# Mutating a minibinder against a tail fiber assembly protein

The target is a tail fiber assembly protein from Morganellaceae, or possibly one domain of it, and the binder is a 64-residue miniprotein.

Target sequence: MQNIKNFSQYIPDSKQARKFIADFNVIYLKSEDGQDWYECQKRFNPDTIKVMYDFNNVIRSISGDISAFNPEGMSVAEVSNLPDSCDISGKWQYINGDIVLREYTKAELIAQAERRKKELLALASNNIAPLQDAVDLDEATLEEIERLKVWKKYRMQANRIDPTIAPDIEWPVRPV

Starting binder: KKKKKLKIILLLEKEEGDKITLKFRFLDDDPDDDEIEDYLNSLRSHGYEPYFDDDGLLHAREVN

Co-folded model of the target and the binder:
């Protein structure tokens, strides 16, 4: 299982590489331990899952095809499998051959809850505005009046959410 | 979009007989058509015939 760390741009000594740089502006990358990116791709098992991770070990890309990565400023490793729900959302880290869920501090959990609350309020306001316009113009259907009430109730509930008690938050159910 | 020269990363170098076929991916975000065409003409002037595959990746096959 390969784990090749910290790729950066370099100029290879070979005549072919210098020609490709000069003629086609090709970018070459070398790992911290001196492995050329194009050469080291051959060492990866074609059947494994490849992960690209940043300086903080956060997984930024996942692919079965190693050539899909641009690992400049990052590291590349291979694993046999992924944890359930593993994705590139920033919640997952590669640490010592294992993929683990990132542990968030209380402050980070509060910030996530604040962002979610803001998103829910914006969603509700965007759905309310056209319905409120229909009511204001005395052109609302009975269905539009009922939808307006549902979305206003949702916005009220979302506005009452206290992010500081994250993660113990009971989010309101999104209207259909 | 005042890019003079696109950056590219080599994905594959394949020998087919005595000719080389190269496969590239552009590193630039959203290159415009003029920048792409200038790059293709650069490949042609160096003896490569460019084409795009079904995935939108650039190939260059050595000619002559």
């Amino acid at each position: 299982m390969q784990n090749i760390k910290n790729f950066s741009q370099y100029i290879p000594d070979s005549k072919q590489a210098r020609k490709f740089i000069a003629d086609f502006n090709v970018i070459y990358l070398k790992s911290e331990d001196g492995q050329d990116w194009y050469e080291c791709q051959k060492r990866f098992n074609p059947d494994t899952i490849k992960v690209m991770y940043d300086f903080n070990n956060v997984i930024r890309s996942i692919s079965g095809d190693i050539s899909a990565f641009n690992p400049e400023g990052m590291s590349v490793a291979e694993v046999s499998n992924l944890p359930d729900s593993c994705d590139i959302s920033g919640k997952w880290q590669y640490i010592n051959g294992d993929i683990v869920l990132r542990e968030y501090t209380k402050a980070e959990l509060i910030a996530q809850a604040e962002r979610r609350k803001k998103e829910l309020l914006a969603l509700a306001s965007n759905n309310i505005a056209p319905l409120q316009d229909a009511v204001d113009l005395d052109e609302a259907t009975l269905e539009e009046i009922e939808r307006l009430k549902v979305w206003k109730k949702y916005r009220m509930q979302a506005n009452r959410i206290d992010p500081t008690i994250a993660p113990d938050i009971e989010w309101p159910v999104r209207p259909v | 979009k005042k890019k003079k020269k696109l950056k590219i990363i080599l994905l594959l170098e394949k020998e087919e007989g005595d000719k080389i076929t190269l496969k590239f991916r552009f590193l630039d975000d959203d290159p415009d058509d003029d920048e792409i065409e200038d790059y293709l003409n650069s490949l042609r002037s160096h003896g490569y015939e460019p084409y795009f595959d079904d995935d939108g990746l650039l190939h260059a096959r050595e000619v002559n």

The site comprises a target helix bearing Phe20, Asp23 and Phe24, the following loop from Asn25 to Ile27, and nearby surfaces around Tyr38 and Ser67 to Pro71. The binder's first strand pairs with that loop, while its helix faces target Phe24.

All structures and outcomes here are computed rather than measured, with changes in binding inferred from how a structure prediction model scores each interface. Each step is compared with the parent sequence, the best design up to that point.

## 1. Y48F

Binder Tyr48, in the third strand, rests against target Phe24. With phenylalanine here, the design ranks about the same. The ring keeps its contact, so the hydroxyl seems dispensable in this background. Tyr48 stays.

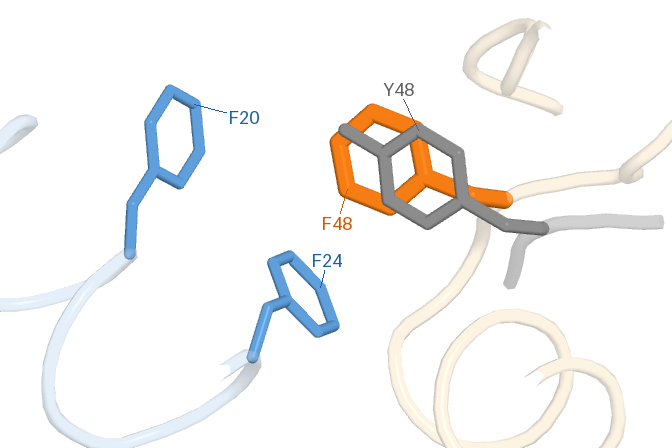
Y48F beside target Phe20 and Phe24, with the old side chain gray, the new one orange and target residues blue. Only one of the repeated predictions is pictured each time, with dashes for its possible hydrogen bonds; the text counts only contacts that most of the models share.

## 2. K5L

Lys5, in the binder's N-terminal loop, lies against target Asn25. The score is essentially indifferent to leucine, and the parent is kept. Leu5 makes the same contact, which suggests that the charge contributes little.

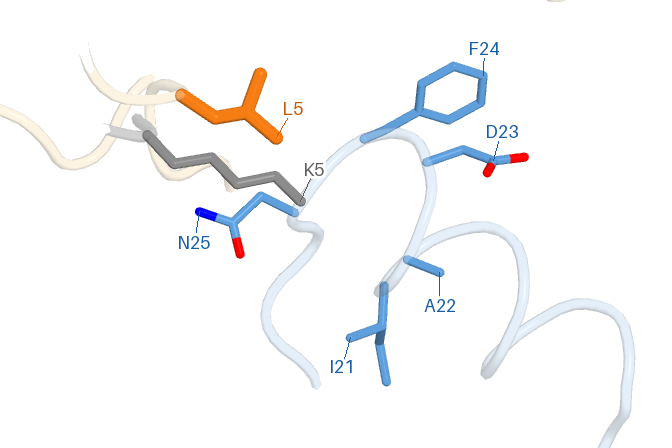
K5L with target Ile21 through Asn25.

## 3. I9K

Ile9, in the binder's first strand, only grazes target Ile27, Leu29 and Trp37. Lysine ranks level with it and is not adopted. The new side chain hydrogen-bonds to the backbone of target Ser67, Ala68 and Phe69, but the cost of stripping water from its amine may cancel the gain.

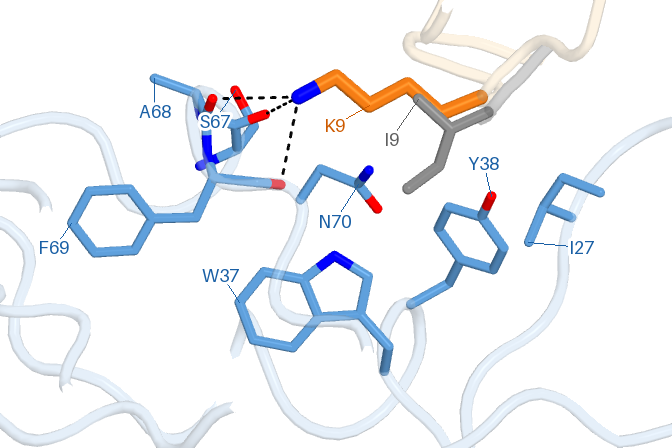
I9K among target Ile27, Trp37, Tyr38 and Ser67 through Asn70.

## 4. L27A

Binder Leu27 sits in a loop against target Ile27 and Asn70. The alanine variant is superior by the score and becomes the parent sequence.

Ala27 hardly reaches those residues, but binder Ile9 now settles against both. Binder Leu22 also gains contact with target Phe24, while binder His46 loses it. The leucine was probably taking up room that the first strand uses to better effect.

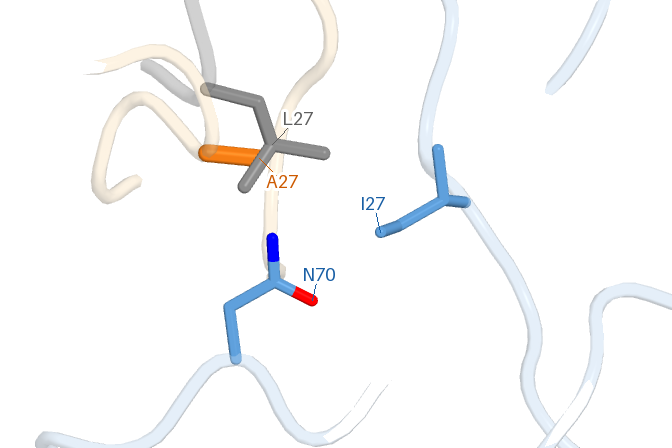
L27A next to target Ile27 and Asn70.

## 5. L6E/R25M

Binder Leu6, just before the first strand, makes a backbone hydrogen bond to target Asn25. Binder Arg25, in the second strand, brushes target Ser67 and Ala68. The double mutant ranks far worse and is dropped.

The model cannot place it reliably, so there are no new contacts to interpret. Adding an acid and removing a base both make the binder more negative, but this step cannot say which mutation matters.

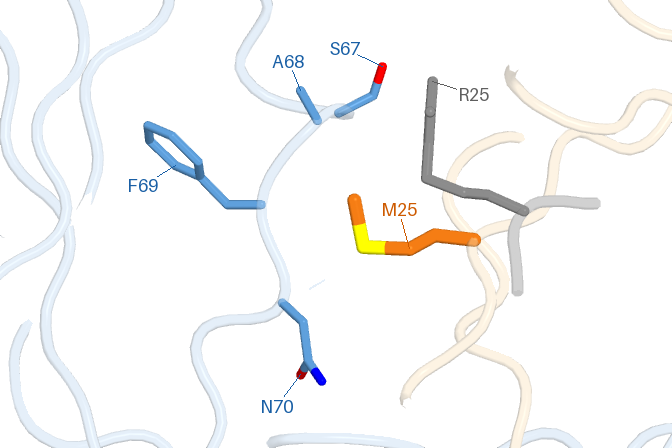
R25M with target Ser67 through Asn70.

## 6. I8Y

Binder Ile8 pairs its backbone with target Asn25 and Ile27, and its side chain meets Val26. Tyrosine is inferior by the score, so the parent stands.

Tyr8 keeps the bond to Ile27 but loses both the Asn25 bond and the Val26 contact, although binder His46 returns to target Phe24. The ring is probably too bulky for a position where the backbones must approach closely.

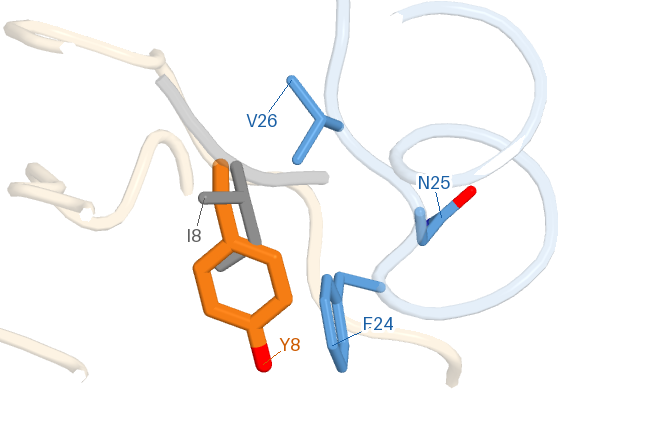
I8Y beside target Phe24, Asn25 and Val26.

## 7. L6E/A60Q

Here the mutation at binder Leu6, the backbone partner of target Asn25, is combined with one at Ala60, a fourth-strand residue with no consistent target contact. This pair ranks far worse than the parent and is discarded.

Again, no dependable binding arrangement emerges. Glu6 is common to both large drops and is the natural suspect, though it is never tested alone. Glutamate can make the same backbone bond as leucine, so that contact offers no explanation.

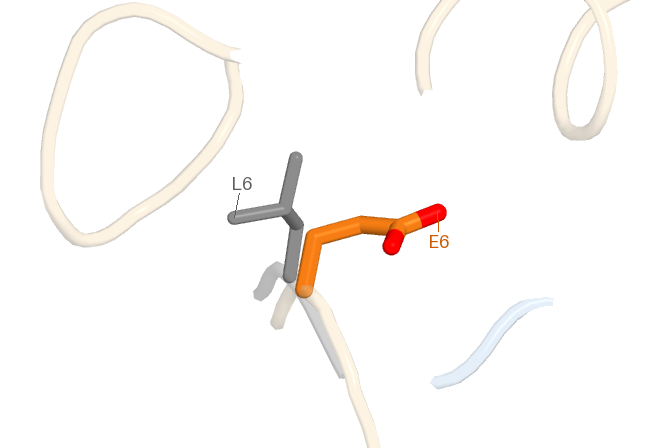
L6E, with no target residue near enough to be drawn.

## 8. L11A

Leu11, further along the binder's first strand, leans on target Ser67. Trimming it gives a design that ranks worse and is not kept.

Ala11 only skims target Tyr38, Gln41 and Ser67, and the binder shifts. Target Tyr38 loses its contact with binder Ile9 and its hydrogen bond to the Leu10 backbone, bonding to the Glu13 backbone instead. The leucine's bulk appears to help position this end of the strand.

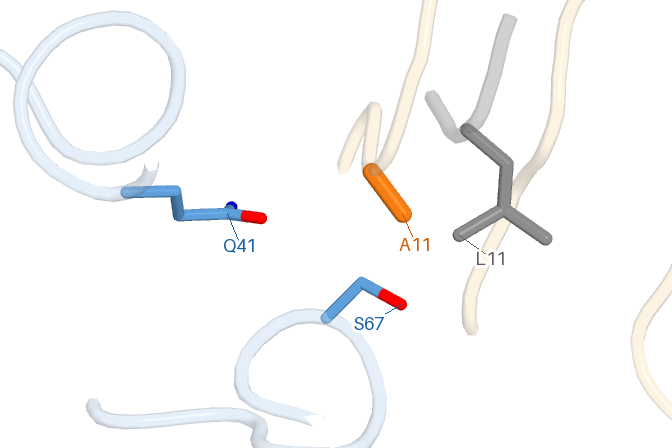
L11A near target Gln41 and Ser67.

## 9. Y39N/Y48I

Binder Tyr39, on the helix, and Tyr48 both lie against target Phe24, and Tyr39 also hydrogen-bonds to its backbone. Replacing the two is inferior by the score, leaving the parent unchanged.

Ile48 still touches Phe24, but Asn39 has no lasting target contact. New bonds from binder Arg25 to the backbone of target Ala68 and Phe69 do not compensate. Reduced aromatic cover around Phe24 is a plausible cause, though the mutations cannot be separated.

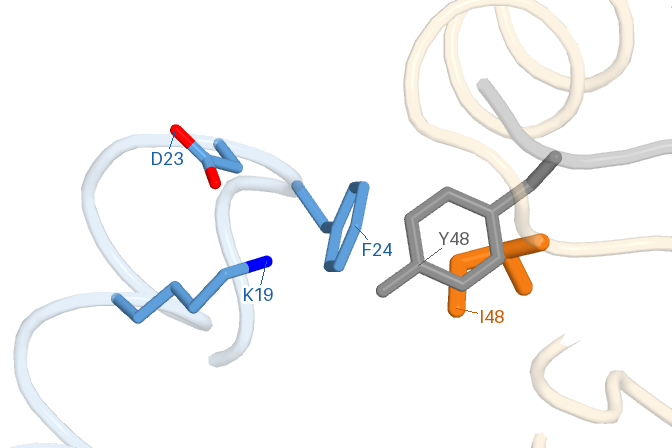
Y48I with target Lys19, Asp23 and Phe24.

## 10. L6K/Y48T

Binder Leu6 bonds through its backbone to target Asn25, and Tyr48 contacts target Phe24. With lysine and threonine in their places, the design ranks worse and is set aside.

Both contacts survive, and binder Arg25 again bonds to target Ala68 and Phe69, but binder Ile9 loses target Tyr38. Threonine may offer Phe24 too little nonpolar surface, although Lys6 could also be responsible.

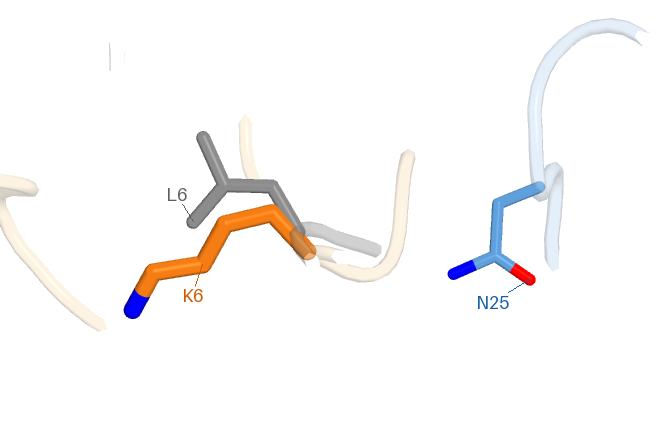
L6K beside target Asn25.

## 11. R25Y

Binder Arg25 makes only glancing contact with target Ser67 and Ala68 in the parent. By the score, tyrosine is inferior, and arginine stays.

The model is unsure where this variant sits, and the parent's light contacts do not explain why. A flexible, positive side chain may suit the nearby backbone carbonyls, which would also fit the result with methionine in step 5.

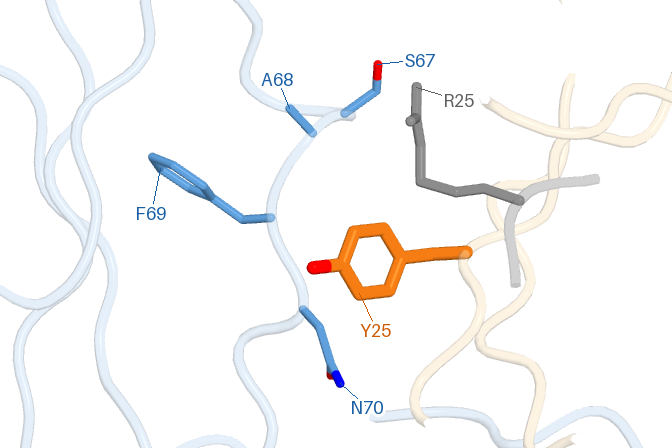
R25Y with target Ser67 through Asn70.

## 12. I9P/F24S

Binder Ile9 now contacts target Ile27, Tyr38 and Asn70, while binder Phe24, in the second strand, meets the target's own Phe24. The double mutant ranks worse and goes no further.

Its placement is too uncertain to read contacts from. Proline lacks a backbone NH and tends to disrupt strands, while serine removes a large hydrophobic group. Either could account for the loss.

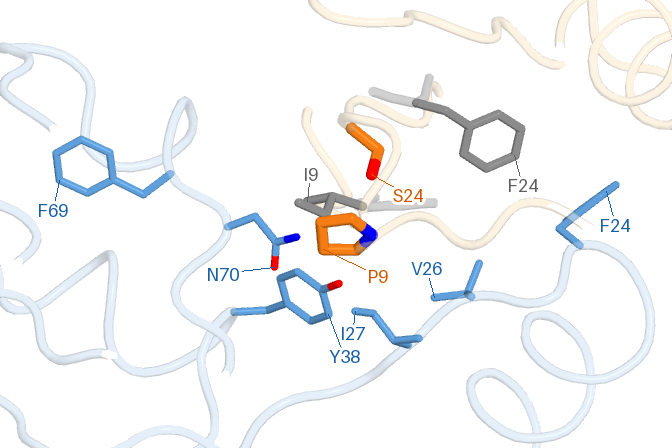
I9P/F24S among target Phe24, Val26, Ile27, Tyr38, Phe69 and Asn70.

## 13. L10M

Binder Leu10, in the first strand, touches target Phe20 and Tyr38, with a backbone hydrogen bond to the latter. Methionine leaves the ranking about where it was, so leucine remains. All these contacts persist, suggesting that either medium-sized hydrophobic chain suits the two rings.

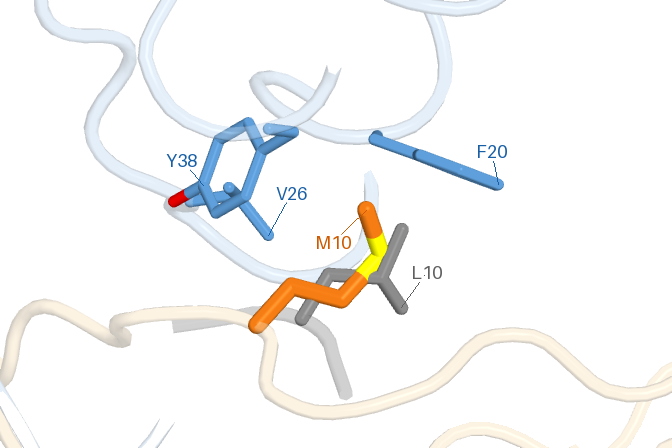
L10M with target Phe20, Val26 and Tyr38.

## 14. I8A/S42Y

Binder Ile8 pairs with target Asn25 and Ile27 and touches Val26, whereas Ser42, on the binder's helix, has no regular partner. The combination ranks better, and both mutations enter the parent sequence.

Ala8 preserves the backbone pairing but gives up Val26, which binder Phe24 now contacts. Tyr42 reaches target Phe24 and hydrogen-bonds to the backbone of target Ala22. Binder Ala27 closes on target Ile27, while Ile9 and Leu10 lose their respective contact and hydrogen bond with target Tyr38. Tyrosine plausibly spans a gap that serine cannot, and alanine may ease the fit, but neither is tested alone.

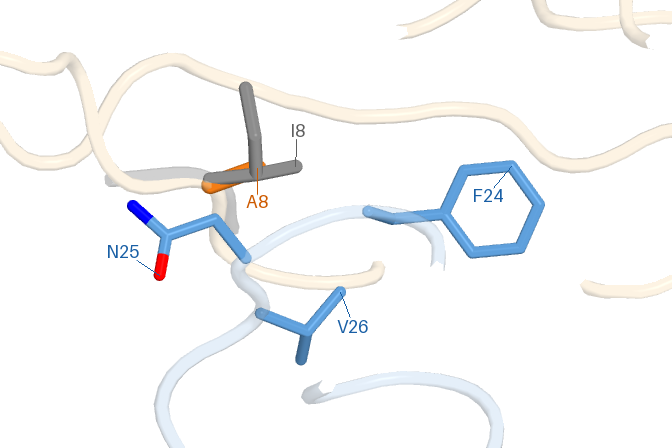
I8A beside target Phe24, Asn25 and Val26.

## 15. E37Q/Y48L

Glu37, on the binder's helix, makes no persistent target contact, and Tyr48 adjoins target Phe24. This variant proves inferior by the score and is not retained.

Gln37 is similarly unengaged and Leu48 still touches Phe24, so the contacts reveal little. However, every variant lacking a ring at position 48 has ranked worse, while phenylalanine was neutral. That suggests an aromatic preference, although each of those losses involved a second mutation.

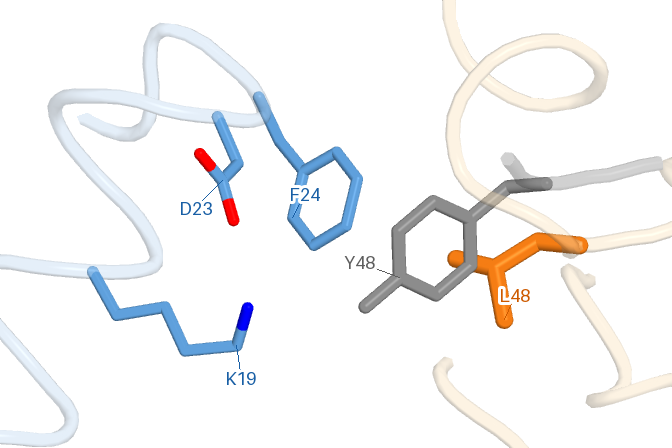
Y48L with target Lys19, Asp23 and Phe24.

## 16. I9M

In the current parent, binder Ile9 lies against target Ile27 and Asn70. Methionine ranks better and is carried forward.

Met9 keeps the same partners, and the gains appear elsewhere. Binder Ala8 reaches target Val26, the Leu10 backbone recovers its bond to target Tyr38, and Tyr48 hydrogen-bonds to target Asp23. An unbranched, nonpolar chain may let the strand seat more closely, without the desolvation cost that lysine would pay.

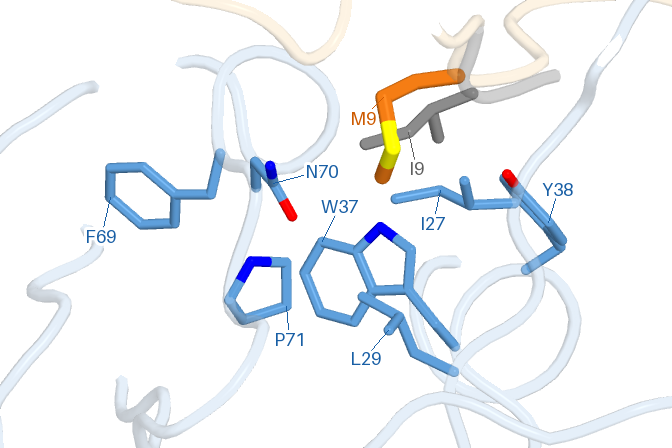
I9M among target Ile27, Leu29, Trp37, Tyr38 and Phe69 through Pro71.

## 17. F24L/D32E

Binder Phe24 contacts target Phe24 and Val26, while Asp32, in a binder loop, has no stable partner on the target. The pair is superior by the score, and both mutations are kept.

Leu24 touches those residues only lightly, Glu32 remains unengaged, and binder Arg25 loses a salt bridge to target Asp65. These changes do not explain the improvement. Relief of crowding is possible, but neither mutation can be credited individually.

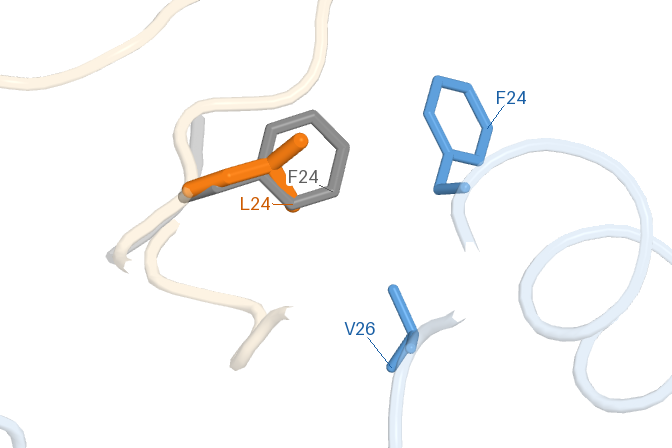
F24L next to target Phe24 and Val26.

## What this target wants from a binder

The best design carries I8A/I9M/F24L/L27A/D32E/S42Y. It ranks far better than the start, and its interface is predicted with confidence.

Final binder: KKKKKLKAMLLLEKEEGDKITLKLRFADDDPEDDEIEDYLNYLRSHGYEPYFDDDGLLHAREVN

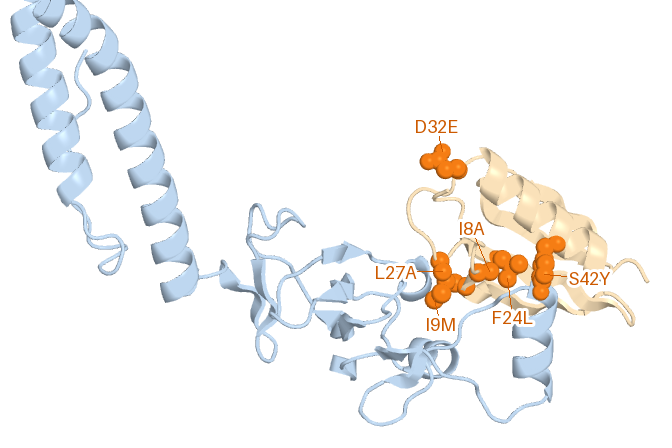
The final complex, with the target pale blue, the binder pale orange and side chains that differ from the start shown as orange spheres.

The predictions favor a binder strand paired closely with target Asn25 and Ile27. Binder position 8 makes that pairing through its backbone and accommodates alanine or isoleucine. Position 9 does best with flexible, nonpolar methionine against target Ile27 and Asn70, and a small residue at binder position 27 appears to leave it room. Leucine or methionine at position 10 suits target Phe20 and Tyr38, while position 11 favors leucine's bulk against target Ser67.

They also favor hydrophobic and aromatic cover for target Phe24, supplied by binder Leu22, Tyr39, Leu43, Tyr48 and Ala60. Tyrosines suit the edge of this patch because they combine packing with hydrogen bonds. In the final model, binder Tyr39 bonds to the backbone of target Phe24, Tyr42 to that of Ala22, and Tyr48 to Lys19 and Asp23.

On the binder, the computed results argue against tyrosine at position 8 or in place of Arg25, and against alanine at 11. On the weaker evidence of paired mutations, they also discourage glutamate at 6, proline at 9, serine at 24, and loss of the rings at 39 and 48.